# Editing a minibinder against a TusA family sulfurtransferase

The target is the sulfurtransferase TusA family protein from Maribrevibacterium harenarium.

Target sequence: MVMLQTELEYDLLVDAREDRCPMPLLKAKLALAKCQPGQIICLMATDEGSLQDVPRYLDMVSHRLLEQAMVEDCCYFLIEKGVA

Starting binder sequence: SPEEEREVRRVMRELEELIREIKKNPDKEDKRLMRKYYRVLYKVMRLVYRSKKFAKRASEIAFLLILLDDDLGDEKLIKEIMEVVEEVKKELQ

Co-folded model of the target and the binder:
Amino acid sequence: MVMLQTELEYDLLVDAREDRCPMPLLKAKLALAKCQPGQIICLMATDEGSLQDVPRYLDMVSHRLLEQAMVEDCCYFLIEKGVA
Amino acid sequence: SPEEEREVRRVMRELEELIREIKKNPDKEDKRLMRKYYRVLYKVMRLVYRSKKFAKRASEIAFLLILLDDDLGDEKLIKEIMEVVEEVKKELQ
């Protein structure tokens, strides 16, 4: 299946819209721990701190940020589980 | 407030104890260590909501702890955590 930029495809949704930083990151990390390499989570976060924390974390680990999009007041992160 | 500062001081003490235990045996397979790790992590995260004065430092400590979970033996991360802890302790004096 070919993923369109306006239609996000993922294996697991992590809804952290009501959480403050760094809880959205923790939830994403725990979800990724349950994933097989190559699987994709979609993290939904509204907390301003998460816009910084998620990329910071991903720069330090083997997971890959595939896409980051802001729709209204919610930021969506598509994150691919890495092999390490 | 005095109650807030007592809670922050207590959490910093528990965090210091956790860090000492991690340094002795950085083993993610140690279930008792990891239970204490998450207990302390959540207490630090709770300070983000309960302490306006220390919320930013609590958030940074929590972030660093989340990173440390990937490699408990990361001495650089441990040093960074303790630097923030010392900043908090100085403000509590």

Every structure described here, and every gain, loss or lack of change in binding, is computed rather than measured.

## 1. E60Q+I66D

In the starting binder, Glu60 forms a salt bridge with target Arg56, while Ile66, also on helix 3, lies against target Pro22, Leu25, Leu26 and Lys29. E60Q+I66D is predicted to weaken binding greatly, so the starting sequence remains the working design.

The variant cannot be placed reliably on the target. Burying a carboxylate among nonpolar side chains is a likely cause, although removing the charge at position 60 may contribute.

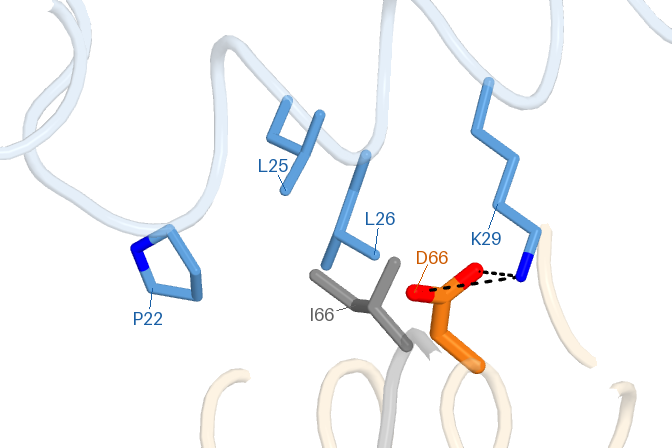
I66D beside target Pro22, Leu25, Leu26 and Lys29, with the old side chain gray, the new one orange and target residues blue. In every panel, a dashed line is a polar contact in that particular model; some don't hold up in repeat predictions, and the text doesn't count them.

## 2. Y38H+A62W

Binder Tyr38, on helix 2, only grazes target Leu26 and Leu30, and Ala62, on helix 3, rests on target Pro22. Y38H+A62W is inferior by the score and is dropped.

The binder shifts: His38 meets target Pro22 and Met23, and Trp62 reaches target Leu25, Asp53, Arg56, Tyr57 and Met60. Binder Leu41, Tyr42 and Met45 lose contacts. The indole may be too large for alanine's place, but neither edit is tested alone.

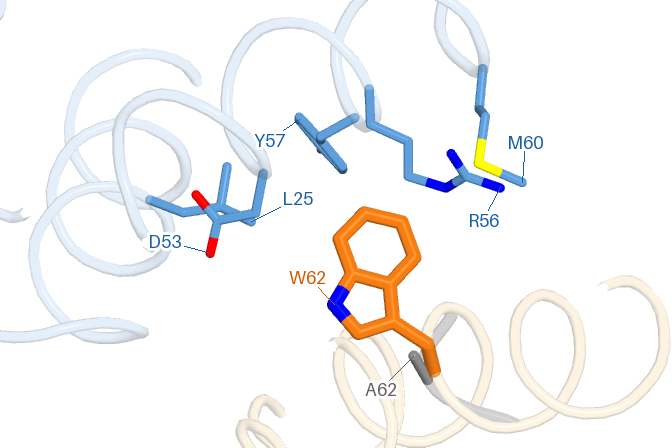
A62W with target Leu25, Asp53, Arg56, Tyr57 and Met60, the old binder overlaid on the new pose.

## 3. I66F

I66F puts an aromatic ring where the binder's isoleucine meets target Pro22, Leu25, Leu26 and Lys29. Predicted binding weakens sharply, and isoleucine stays.

No dependable arrangement of the complex emerges. Both residues are hydrophobic, so this patch probably selects for shape too, and a broad, rigid ring may not fit.

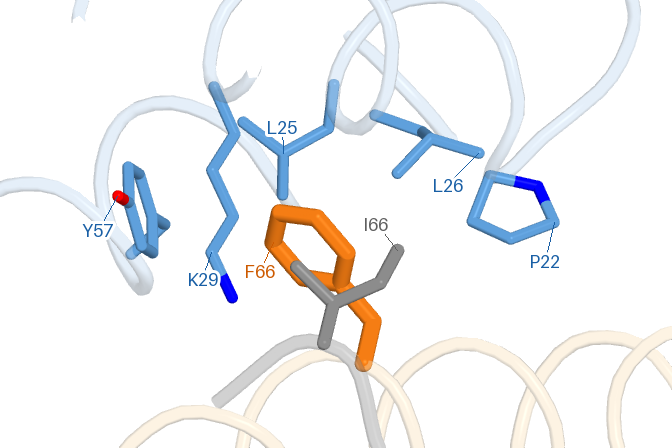
I66F with target Pro22, Leu25, Leu26, Lys29 and Tyr57.

## 4. E60I+F63L

Binder Phe63, on helix 3, sits against target Leu25, Asp53, Arg56 and Tyr57, a turn away from Glu60 and its salt bridge to target Arg56. By the score, E60I+F63L is inferior to the working design.

Ile60 makes no lasting contact, and Leu63 touches only target Pro22 and Asp53. Binder Leu41, Tyr42 and Ile66 also lose some packing. Leucine plausibly covers too little of the ring's site, though the missing salt bridge could also matter.

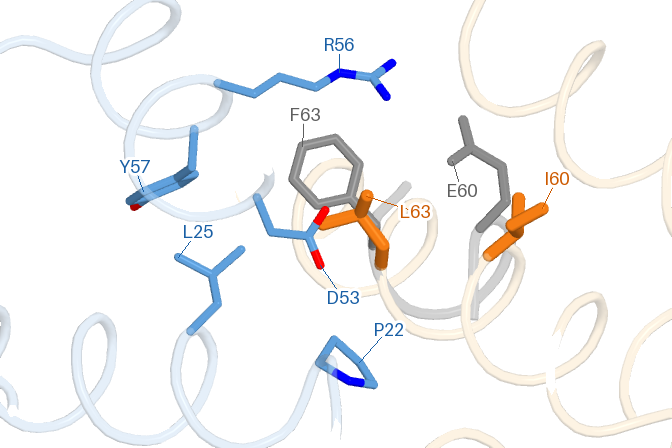
E60I+F63L with target Pro22, Leu25, Asp53, Arg56 and Tyr57.

## 5. E60D+F63W

E60D+F63W shortens the binder acid that pairs with target Arg56 and enlarges the ring facing target Leu25, Asp53, Arg56 and Tyr57. Predicted binding is essentially unchanged, and the edits are not adopted.

Trp63 keeps phenylalanine's partners, whereas Asp60 loses the salt bridge. Binder Tyr38 gains packing on target Leu30, and binder Asp70 on target Tyr57. The site seems to accept a larger ring, although opposing effects could be cancelling.

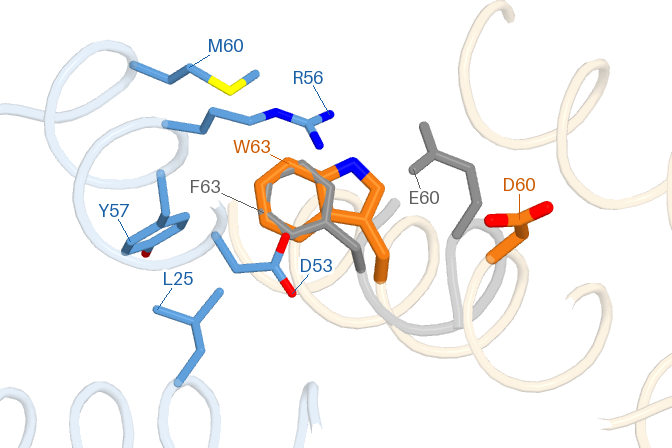
E60D+F63W with target Leu25, Asp53, Arg56, Tyr57 and Met60.

## 6. I66V+L67Q

Binder Ile66 covers the patch around target Leu25 and Leu26, and its neighbor Leu67 contacts target Tyr57 and Met60. I66V+L67Q is predicted to weaken binding and is set aside.

The modelled complex is too uncertain for contacts to be read. Trimming one hydrophobic side chain and making the next polar probably erodes the nonpolar face of helix 3.

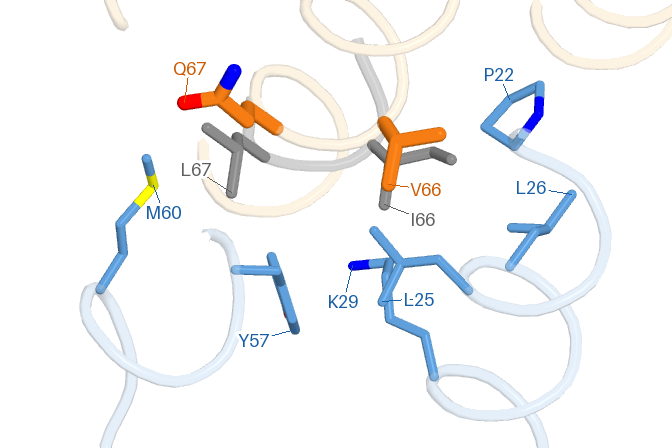
I66V+L67Q with target Pro22, Leu25, Leu26, Lys29, Tyr57 and Met60.

## 7. Y38W

Y38W enlarges the binder tyrosine that just brushes target Leu26 and Leu30. The variant is superior by the score and becomes the working design.

Trp38 now packs against target Leu26. The larger indole probably spans a gap that tyrosine leaves open, covering more of the target's hydrophobic surface.

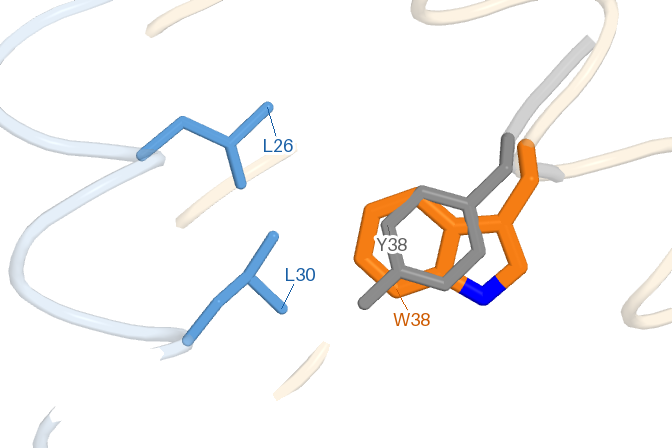
Y38W with target Leu26 and Leu30.

## 8. Y49S+D70E

Binder Tyr49, on helix 2, lies against target Arg20 and hydrogen-bonds to its backbone. Binder Asp70, on helix 3, forms a salt bridge with target Lys29 and a hydrogen bond with target Tyr57. Y49S+D70E is predicted to strengthen binding, and both edits are carried forward.

Glu70 keeps both polar links and adds packing on target Tyr57 and Val61, while Ser49 hardly reaches Arg20. Binder Ile66 gains contact with target Leu25 but loses a backbone hydrogen bond to Lys29. Glutamate's extra methylene may supply useful reach, though this pair cannot establish that.

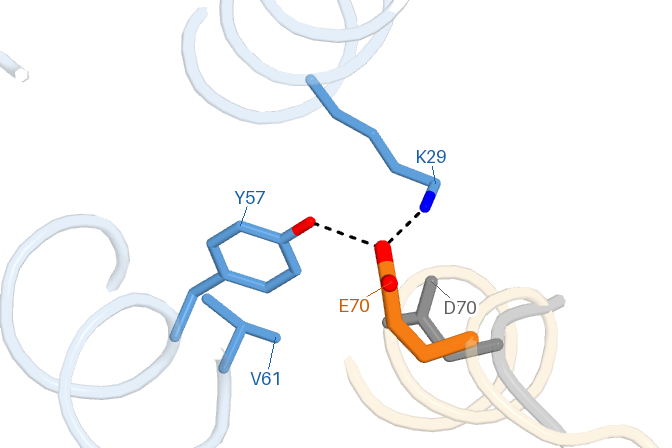
D70E with target Lys29, Tyr57 and Val61.

## 9. E60A+A62N

E60A+A62N replaces the binder glutamate paired with target Arg56 and the alanine resting on target Pro22. The result is far inferior by the score, and neither edit is kept.

Asn62 still touches Pro22, but Ala60 has no stable partner. Binder Met45 and Ile66 come off target Leu26, and binder Glu70 stops packing on target Tyr57. Either the lost charge pair or a polar amide crowding the proline could be responsible.

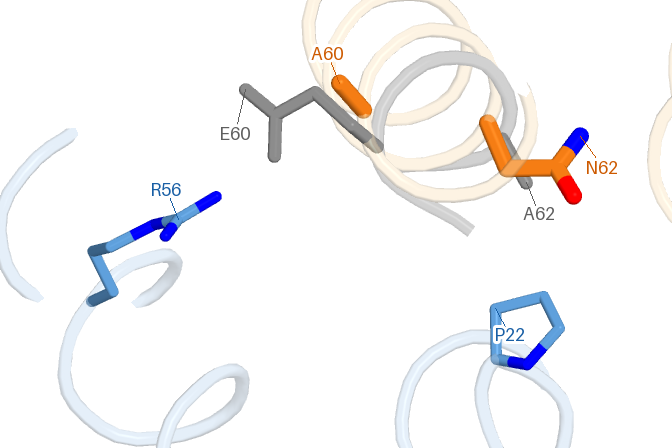
E60A+A62N with target Pro22 and Arg56.

## 10. S49Y+K52R

Binder Ser49 scarcely meets target Arg20, and Lys52, in a binder loop, has no regular target contact. With S49Y+K52R, binding is predicted to strengthen, making this the working design.

The restored Tyr49 again packs on Arg20 and hydrogen-bonds to its backbone. Binder Val48 gains packing and a backbone hydrogen bond with the same arginine, and binder Phe63 reaches target Pro22. A firmer hold on this target loop is the likely reason. Arg52 has no steady partner on the target, but an indirect contribution remains possible.

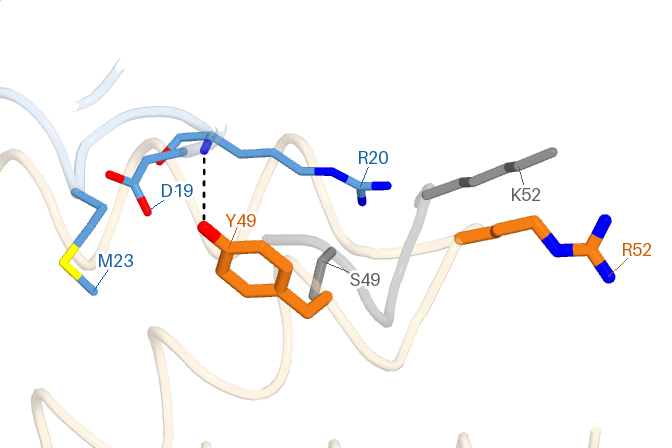
S49Y+K52R with target Asp19, Arg20 and Met23.

## 11. L77V

L77V shortens a leucine on binder helix 4 that touches target Met60. This is predicted to weaken binding, so Leu77 is retained.

Val77 no longer holds that contact. Target Arg56 loses binder Leu67 and Glu80 and pairs with binder Glu60 instead. Leucine's length apparently helps keep helix 4 engaged.

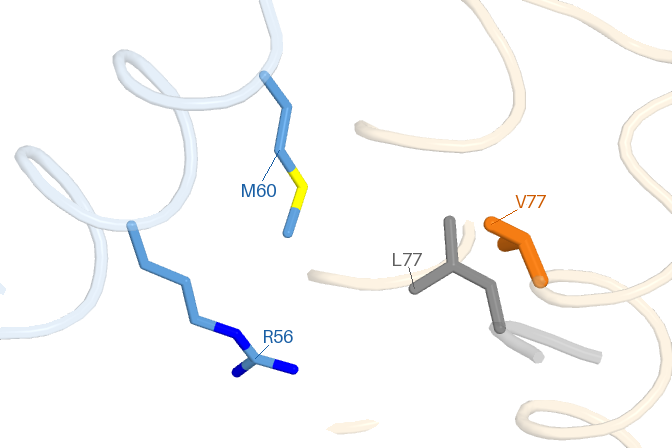
L77V with target Arg56 and Met60.

## 12. F63Y+E80W

In the working design, Phe63 contacts target Pro22, Leu25, Asp53 and Arg56, and Glu80, on helix 4, forms a salt bridge with that arginine. F63Y+E80W proves far inferior by the score.

Tyr63 keeps the same neighbors, but Trp80 finds no lasting contact. Binder Leu67 loses target Arg56, and binder Leu77 loses target Met60. The broken salt bridge is a plausible cause, as is the cost of burying a new hydroxyl.

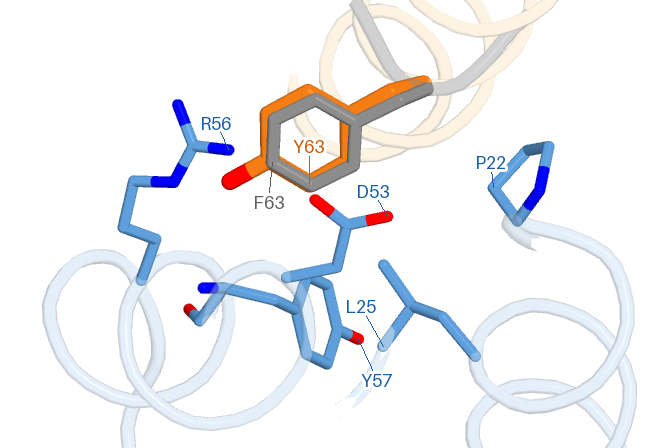
F63Y with target Pro22, Leu25, Asp53, Arg56 and Tyr57.

## 13. I66V

I66V, now on its own, removes one carbon from the binder side chain touching target Pro22, Leu25 and Leu26. Predicted binding weakens, and the working design stands.

Val66 keeps the leucines but misses the proline. Taken with the phenylalanine variant, this suggests a close fit to isoleucine, with penalties for both smaller and bulkier residues.

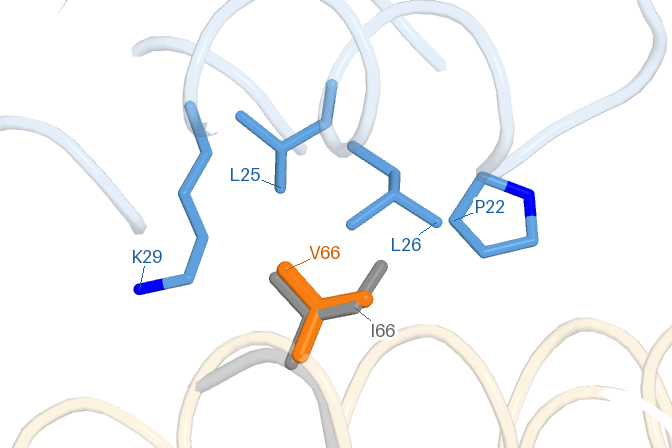
I66V with target Pro22, Leu25, Leu26 and Lys29.

## 14. D69Y

Binder Asp69, on helix 3, lies against target Lys29 and forms a salt bridge with it. D69Y is predicted to weaken binding substantially and is discarded.

Tyr69 has no consistent partner, and the binder moves. New contacts appear, including binder Glu75 on target Leu30, but binder Trp38, Met45 and Val48 lose packing on target Leu26, Met23 and Arg20, respectively. The charge pair probably helps align the whole interface.

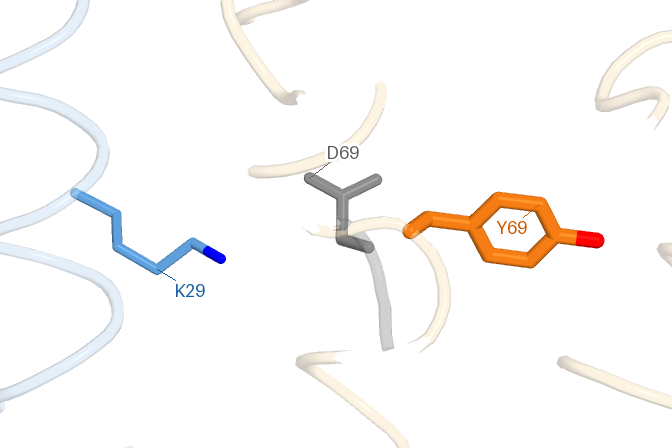
D69Y with target Lys29.

## 15. L64M+L67F

On binder helix 3, Leu64 only skims target Arg56, while Leu67 nestles against target Arg56, Tyr57 and Met60. By the score, L64M+L67F is far inferior, and both leucines stay.

Phe67 keeps those partners, and Met64 makes no steady contact. On binder helix 4, Leu77 loses target Met60 and Glu80 loses its salt bridge to Arg56. The ring may crowd that helix away, though the methionine could share the blame.

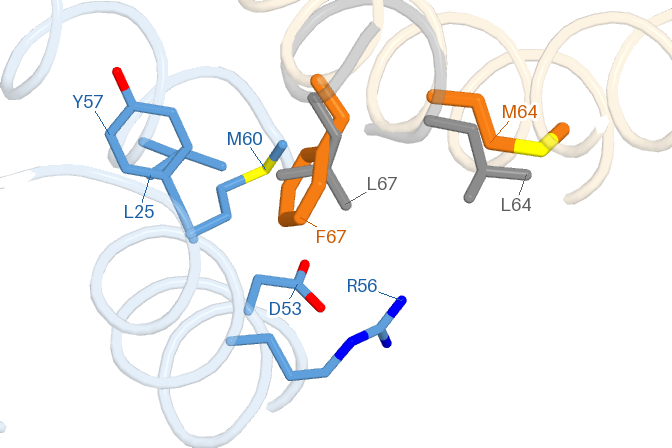
L64M+L67F with target Leu25, Asp53, Arg56, Tyr57 and Met60.

## 16. S59M

Binder Ser59, on helix 3, hydrogen-bonds to the backbone of target Cys21. S59M brings a large predicted weakening of binding and is not kept.

Met59 makes only glancing contact with target Arg20, Cys21 and Pro22. Binder Val48 loses its hold on Arg20, and binder Phe63 leaves Pro22. Methionine cannot replace the hydroxyl's hydrogen bond, and its length likely keeps the target loop from settling close.

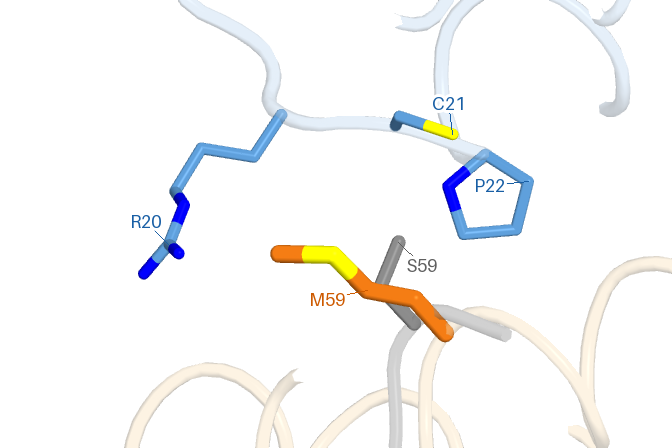
S59M with target Arg20, Cys21 and Pro22.

## 17. D69E+E70D

D69E+E70D swaps the binder acids that pair with target Lys29, of which Glu70 also engages target Tyr57 and Val61. The swap is far inferior by the score.

Both salt bridges survive, but Glu69 does not pack on Lys29, and Asp70 loses Tyr57 and Val61. Net charge is the same, so the placement of each acid appears to matter.

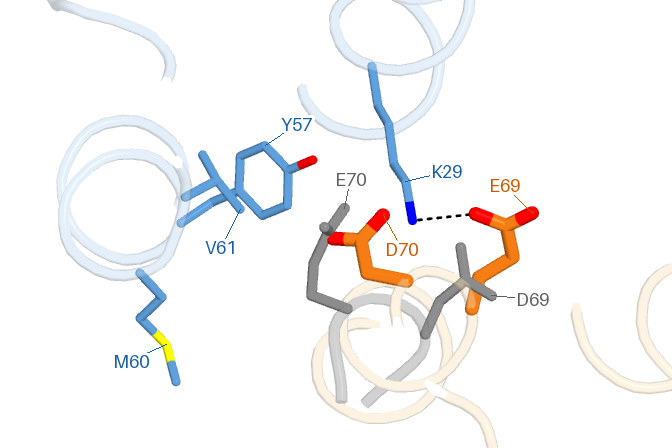
D69E+E70D with target Lys29, Tyr57, Met60 and Val61.

## 18. E70D

E70D alone shortens the binder glutamate that contacts target Lys29, Tyr57 and Val61. Binding is predicted to weaken greatly, so Glu70 remains.

Asp70 keeps the salt bridge and hydrogen bond but no longer packs on Tyr57 or Val61. Binder Val48, Phe63 and Ile66 also lose contacts, although Ile66 regains its backbone hydrogen bond to Lys29. This isolates the value of the longer acid and supports the inference that D70E helps in variant 8.

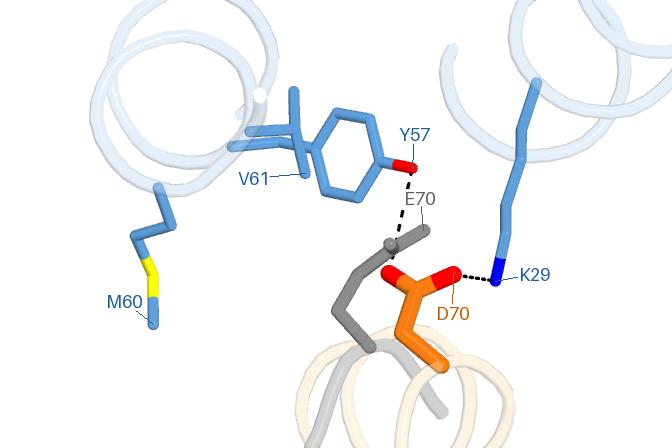
E70D with target Lys29, Tyr57, Met60 and Val61.

## 19. V48D

Binder Val48, on helix 2, packs against target Arg20 and hydrogen-bonds to it through its own backbone. V48D is inferior by the score, and valine is kept.

Asp48 forms a salt bridge with Arg20, but binder Tyr49 loses its hydrogen bond to that residue's backbone. The new charge pair apparently does not repay the packing and hydrogen bonding it displaces.

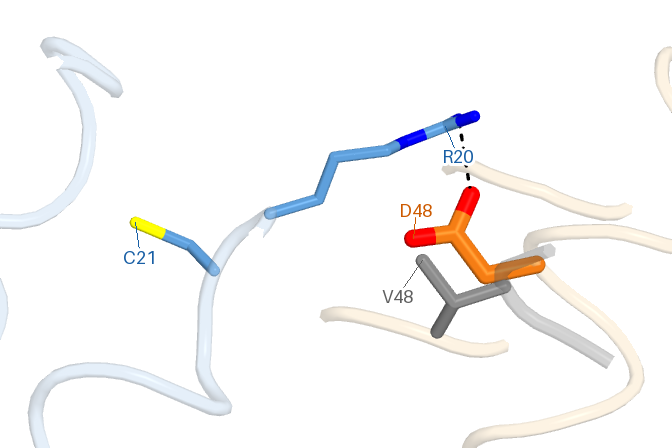
V48D with target Arg20 and Cys21.

## The final design

The best design is variant 10, which carries Y38W+K52R+D70E relative to the start. It is far superior to the starting binder by the score, and its interface is predicted with confidence.

Final binder sequence: SPEEEREVRRVMRELEELIREIKKNPDKEDKRLMRKYWRVLYKVMRLVYRSRKFAKRASEIAFLLILLDEDLGDEKLIKEIMEVVEEVKKELQ

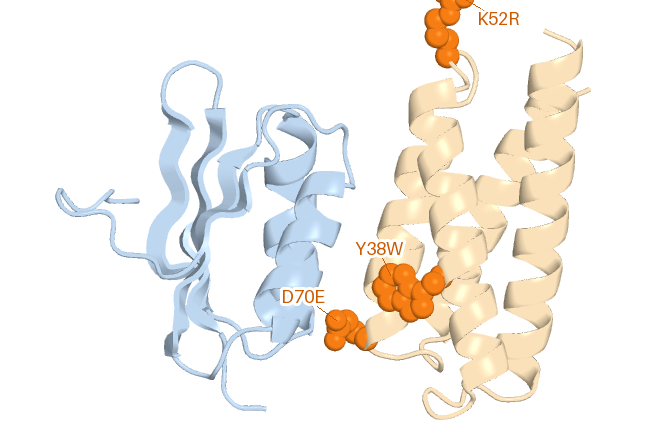
The whole final complex, with the target pale blue, the binder pale orange and the side chains of Y38W+K52R+D70E as orange spheres.

## What this target wants from a binder

The predictions favor a closely fitted hydrophobic center on binder helix 3. Ile66 covers target Pro22, Leu25 and Leu26, with a small Ala62 and an aromatic Phe63 nearby, and Leu67 meets target Arg56, Tyr57 and Met60. Tryptophan may also be tolerated at position 63. From helix 2, the large ring of Trp38 reaches target Leu26, and Met45 covers target Pro22 and Met23.

Around that center, they favor acids of particular lengths. Binder Asp69 and Glu70 pair with target Lys29, and the glutamate also reaches target Tyr57 and Val61. Helix 4 supplies Glu80 for target Arg56 and Leu77 for target Met60. The target loop at Arg20 and Cys21 is best served by packing and hydrogen bonds from binder Val48 and Tyr49, together with the small hydroxyl side chain of Ser59.

The predictions argue against resizing binder Ile66, shortening Glu70 or Leu77, putting bulky residues in place of Ser59 or Asp69, and trading Val48 for a charge. Added bulk at positions 62 and 67, and polar groups in the hydrophobic center, also look unfavorable, though that evidence comes only from paired edits.